Side-chain substitutions in an antibody Fv directed at the toxin CcdB

The starting design was an antibody Fv modelled against the strands and adjoining loops of the bacterial toxin CcdB. All structures and outcomes described here were computed, and none was verified by experiment.

Target sequence: MQFTVYRSRGRNAAFPFVIDVTSDIIGEINRRIVIPLTPIERFSRIRPPERLNPILLLVDGKEYVLMTHETATVPVNALGTKFCDASAHRTLIKGALDFMLDGI

Starting design: VH: QVQLVQSGAEVKKPGASVKVSCKASGYTITDHGMNWMRQAPGQGLEWMGWIITNEDDTTYADKFQGRVTFTLDTSISTAYMELSRLRSDDTAVYYCARISESPISLDYWGQGTLVTVSS VL: DVVMTQSPLSLPVTLGQPASISCRSSQSLLAYSGKNLLHWYLQKPGQSPQLLIYLASNRASGVPDRFSGSGSGTDFTLKISRVEAEDVGVYYCMQTKKEPRTFGQGTKLEIK

Binder residues carry the prefix H: (heavy chain) or L: (light chain), target residues carry none, and numbering is sequential along each chain.

The heavy chain formed salt bridges from H:Asp31 to Lys82 and from H:Asp57 to Arg7, while its third complementarity-determining region, CDR-H3, covered the hydrophobic Leu57 and Val59. In the light chain, CDR-L1 hydrogen-bonded to Glu63. Each mutant was built on and compared with the best design so far, termed the reference.

1. H:Thr30→Asp + H:Ile99→Trp replaced a hydrogen-bond partner of Lys82 and a side chain resting on Val59. The mutant ranked worse. It could not be placed reliably on the target, so its contacts offered no explanation.

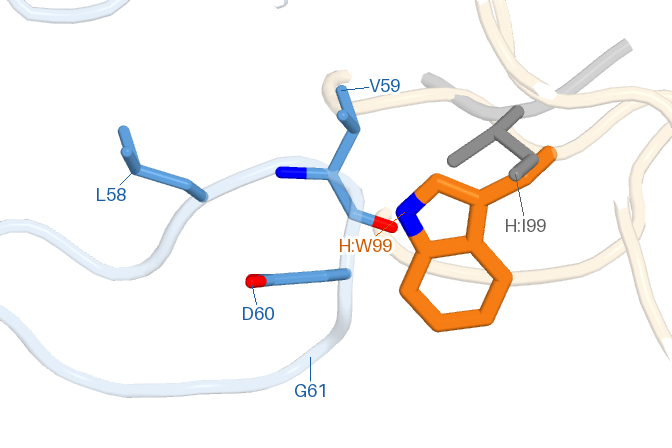
H:Ile99→Trp near Val59 and Asp60, with the old side chain in gray, the new one in orange and target residues in blue. Here and below, any dashes link polar atoms that lie close in one sampled model; the text counts only contacts that most of the models share.

2. H:Ser102→Val + H:Ile104→Val altered CDR-H3, where the serine grazed Leu57, Ala88 and His89 and the isoleucine lay against Leu57 and Val59. Predicted binding was essentially unchanged, and the reference was retained. H:Val102 found no stable partner, while H:Val104 met Leu57 and Gly61, perhaps an even exchange of packing.

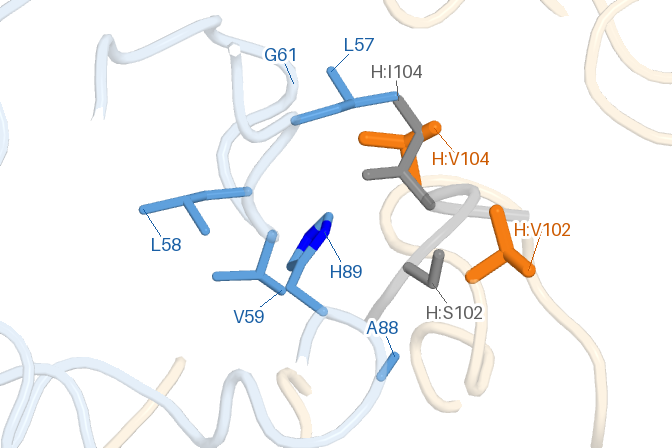
H:Ser102→Val + H:Ile104→Val with Leu57, Val59, Gly61 and Ala88.

3. L:Leu55→Phe enlarged a CDR-L2 residue that had no persistent target contact. It ranked about the same and was not kept. The ring reached Leu57, apparently adding little at an already contacted residue.

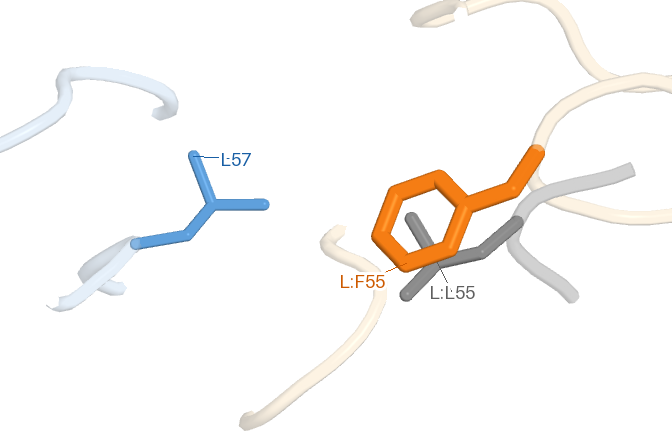
L:Leu55→Phe beside Leu57.

4. In H:Glu101→Ser + L:Ala31→Thr, the original glutamate touched Asp85 and bonded to the Ala86 backbone, while the alanine only brushed Glu63. Predicted binding was stronger, and this mutant became the reference. H:Ser101 made only light contacts, and L:Thr31 packed against Glu63 and hydrogen-bonded to it. Relief of repulsion from Asp85, the new bond, or both could have been responsible.

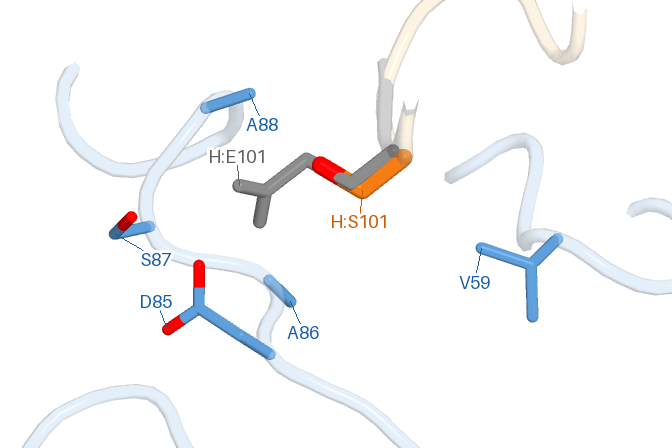
H:Glu101→Ser near Asp85, Ala86 and Ala88.

5. H:Ile104→Glu + L:Tyr32→His changed the isoleucine on Leu57 and Val59 and a tyrosine lying against Ile40 and Glu41. The pair ranked worse. H:Glu104 bonded to the Gly61 backbone but left Val59, and L:His32 kept Ile40 but lost Glu41. Burying a carboxylate beside Leu57 may have cost more than the bond returned.

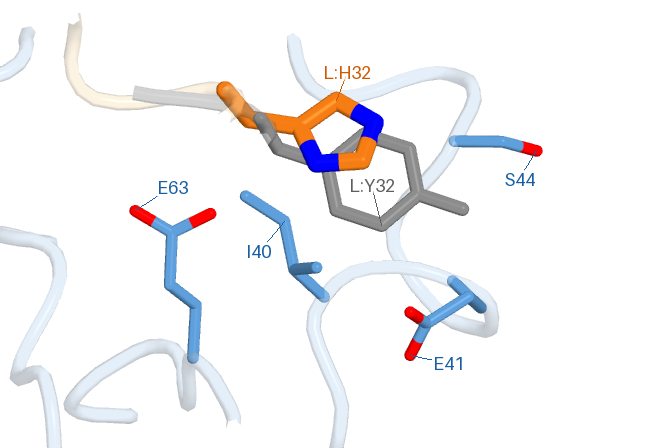
L:Tyr32→His with Ile40, Glu41 and Glu63.

6. L:Ser33→Gly + L:Leu37→Ala trimmed CDR-L1, whose serine touched Ile55 and bonded to Glu63, and whose leucine covered Leu57 and Gly61. Predicted binding weakened. Of these contacts only a backbone bond from L:Gly33 to Glu63 survived, suggesting that one or both side chains had contributed.

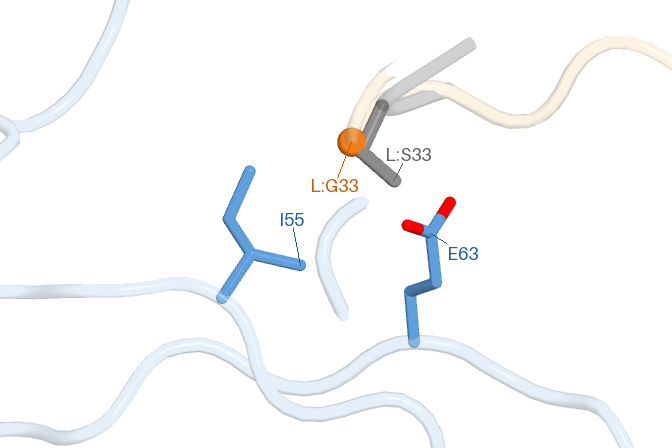
L:Ser33→Gly near Ile55 and Glu63.

7. H:Pro103→Thr replaced a CDR-H3 proline with no lasting target contact. The mutant ranked better and was carried forward. The threonine was similarly unengaged, but nearby H:Ser101 gained a bond to the Asp85 backbone. Removing the rigid proline possibly allowed the loop to settle differently.

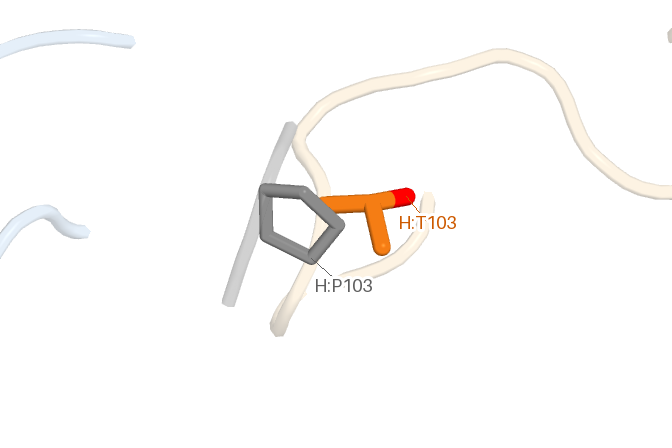
H:Pro103→Thr, with no target residue near enough to be drawn.

8. H:Thr53→Val + L:Arg101→Tyr exchanged residues that hydrogen-bonded to the backbone of Lys82 and Val59, respectively. Weaker predicted binding followed. The valine preserved packing against Lys82 and Phe83, and the tyrosine merely skimmed Asp60. Both bonds were lost, a likely cause, although their costs could not be separated.

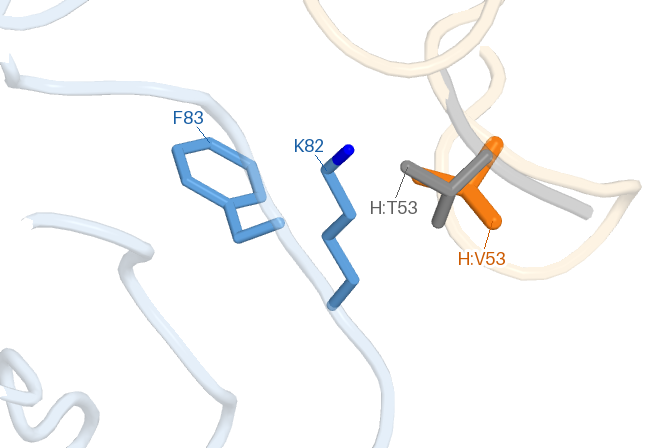
H:Thr53→Val beside Lys82 and Phe83.

9. H:Gly33→Asn + H:Asp57→Lys + L:Tyr32→Thr affected a glycine just reaching Val59, the salt bridge to Arg7, and a ring against Ile40 and Ile55. This combination ranked far worse. H:Asn33 bonded to the Val59 backbone, but H:Lys57 put a positive charge beside Arg7, L:Thr32 lost Ile55, and H:Thr53 lost its bond to Lys82. Charge repulsion was a plausible contributor, though it was not isolated.

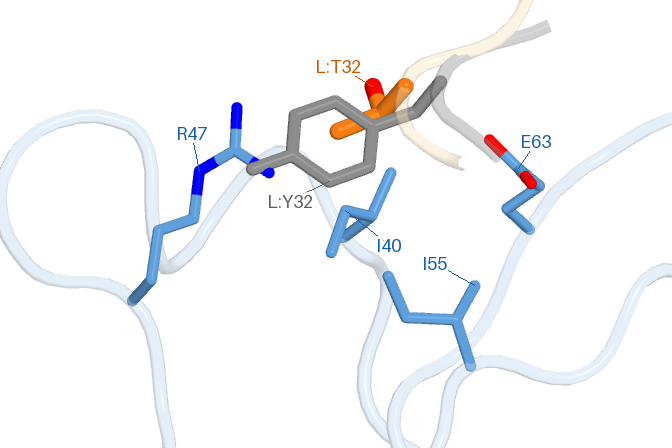
L:Tyr32→Thr with Ile40, Arg47, Ile55 and Glu63.

10. H:Asp31→Tyr removed the CDR-H1 carboxylate that paired with Lys82 while sitting close to Asp85. Predicted binding was weaker. The ring lay against Met1 and Asp85, but the salt bridge and backbone bonds to Asp85 disappeared, and H:Thr30 released Lys82. This polar network probably outweighed any repulsion between the aspartates.

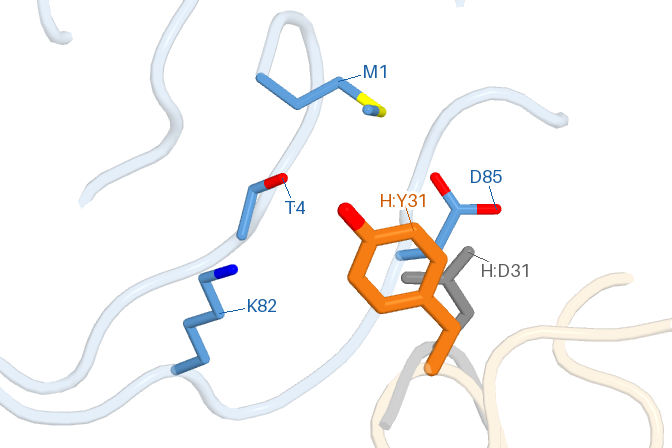
H:Asp31→Tyr near Met1, Lys82 and Asp85.

11. L:Thr31→Tyr enlarged a residue that rested on Glu63. The result ranked far worse. The tyrosine contacted Leu57, Lys62 and Glu63 and bonded to the Gly61 backbone, yet H:Asp31 and H:Ser101 lost their bonds to Asp85. Accommodating the ring may have shifted the Fv at the heavy chain's expense.

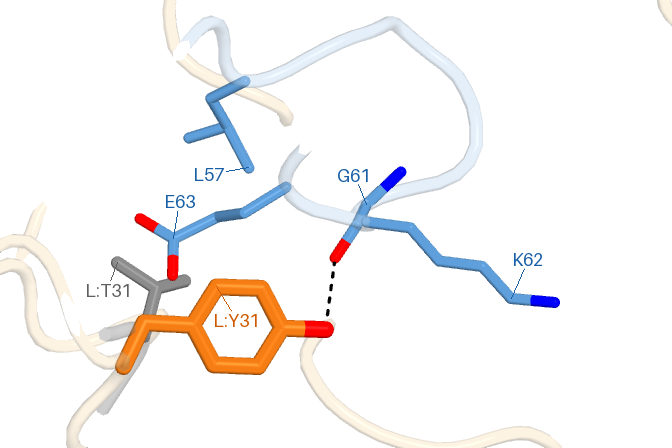
L:Thr31→Tyr with Leu57, Gly61, Lys62 and Glu63.

12. L:Ser33→Phe replaced a serine that held Glu63 through both side chain and backbone. Predicted binding was much weaker. Only the backbone bond remained, and H:Ser101 lost its bond to Asp85. The ring gained no packing in return for the hydroxyl, perhaps because it fitted poorly.

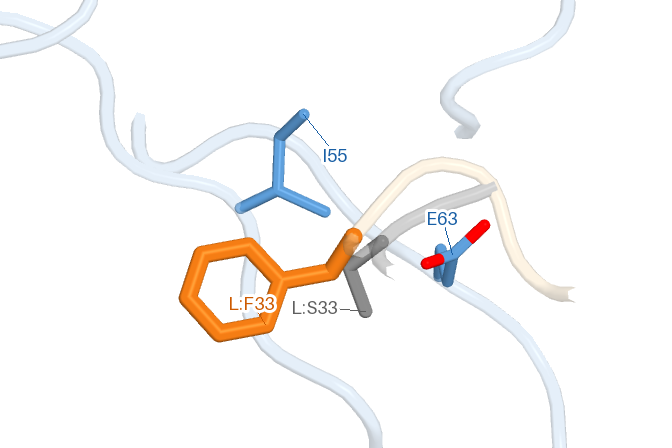
L:Ser33→Phe beside Ile55 and Glu63.

13. H:Thr30→Ser + H:Thr53→Asn + L:Ser33→Ile changed two threonines bonded to Lys82, along with the same Glu63-bound serine. The mutant ranked better and became the reference. Both bonds to Lys82 persisted, H:Glu55 reached Thr81, and H:Asp56 engaged Thr81 and Arg7. L:Ile33 kept the backbone bond to Glu63 and packed against Ile55 and Leu57, which may have compensated for the missing hydroxyl. No single substitution could be credited.

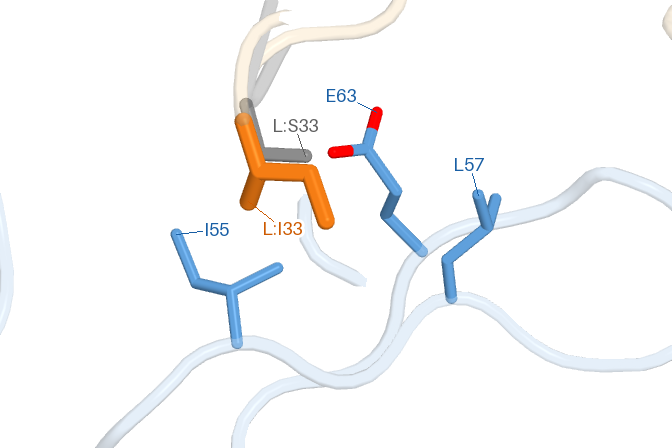
L:Ser33→Ile with Ile55, Leu57 and Glu63.

14. H:Asn53→His replaced the CDR-H2 amide bonded to the Lys82 backbone. It ranked worse. Histidine touched Lys82 without that bond, and the contacts of H:Glu55 and H:Asp56 vanished, although H:Ser101 regained its bond to Asp85. Together with the valine mutant, this suggested that hydrogen bonding mattered more here than packing.

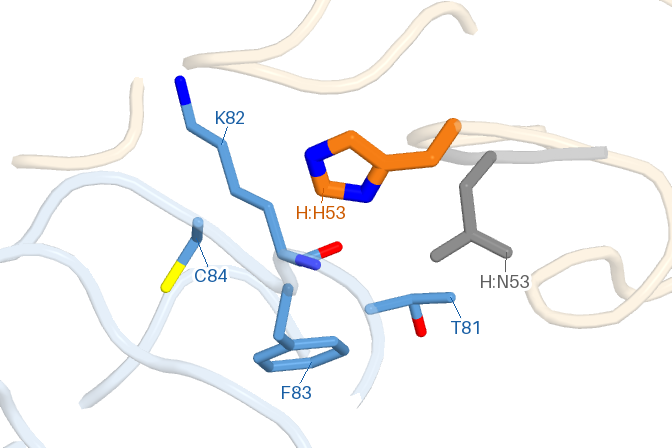
H:Asn53→His near Thr81, Lys82 and Phe83.

15. H:Ile52→Tyr + H:Ile99→Tyr + L:Thr96→Met enlarged residues that lay on Phe83, on Val59, and loosely beside Asp60 and Gly61, respectively. Predicted binding was far weaker. No dependable arrangement of the complex emerged, so crowding remained only a conjecture.

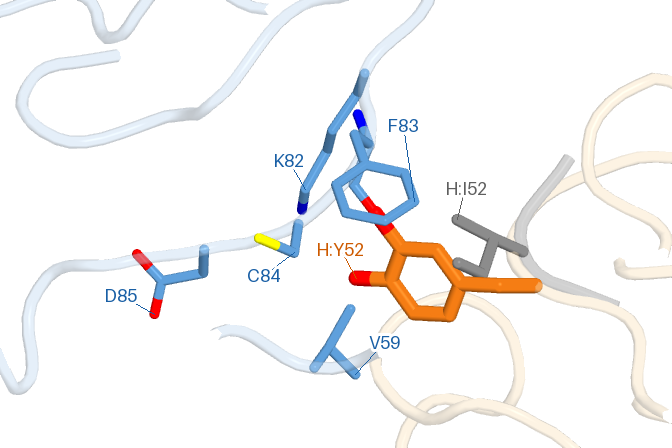
H:Ile52→Tyr with Val59, Lys82 and Phe83.

Mutant 13 was the best design overall, ranking far better than the start with a confidently modelled interface. It carried H:Thr30→Ser + H:Thr53→Asn + H:Glu101→Ser + H:Pro103→Thr + L:Ala31→Thr + L:Ser33→Ile.

Final design: VH: QVQLVQSGAEVKKPGASVKVSCKASGYTISDHGMNWMRQAPGQGLEWMGWIINNEDDTTYADKFQGRVTFTLDTSISTAYMELSRLRSDDTAVYYCARISSSTISLDYWGQGTLVTVSS VL: DVVMTQSPLSLPVTLGQPASISCRSSQSLLTYIGKNLLHWYLQKPGQSPQLLIYLASNRASGVPDRFSGSGSGTDFTLKISRVEAEDVGVYYCMQTKKEPRTFGQGTKLEIK

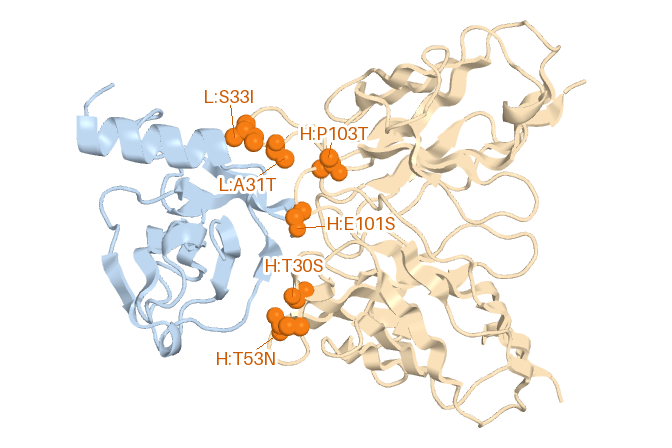
The final complex, with the target in pale blue, the binder in pale orange and side chains differing from the start as orange spheres.

Overall, the predictions favored aliphatic cover over Ile55, Leu57 and Val59, supplied by H:Ile99, H:Ile104, L:Ile33 and L:Leu37, with L:Tyr32 reaching Ile40. Around this patch they favored aspartates at H:31 and H:57 facing Lys82 and Arg7, a compact hydrogen-bonding residue at H:53, and CDR-L1 backbone bonds to Glu63. Threonine was preferred to proline at H:103, while combined substitutions pointed less firmly to small, neutral polar residues at H:101 and L:31 and to arginine at L:101. Aromatic substitutions at H:31, H:53, L:31 and L:33 were each disfavored. On the evidence of combinations alone, the predictions also argued against large rings at H:99, a carboxylate at H:104 and positive charge beside Arg7.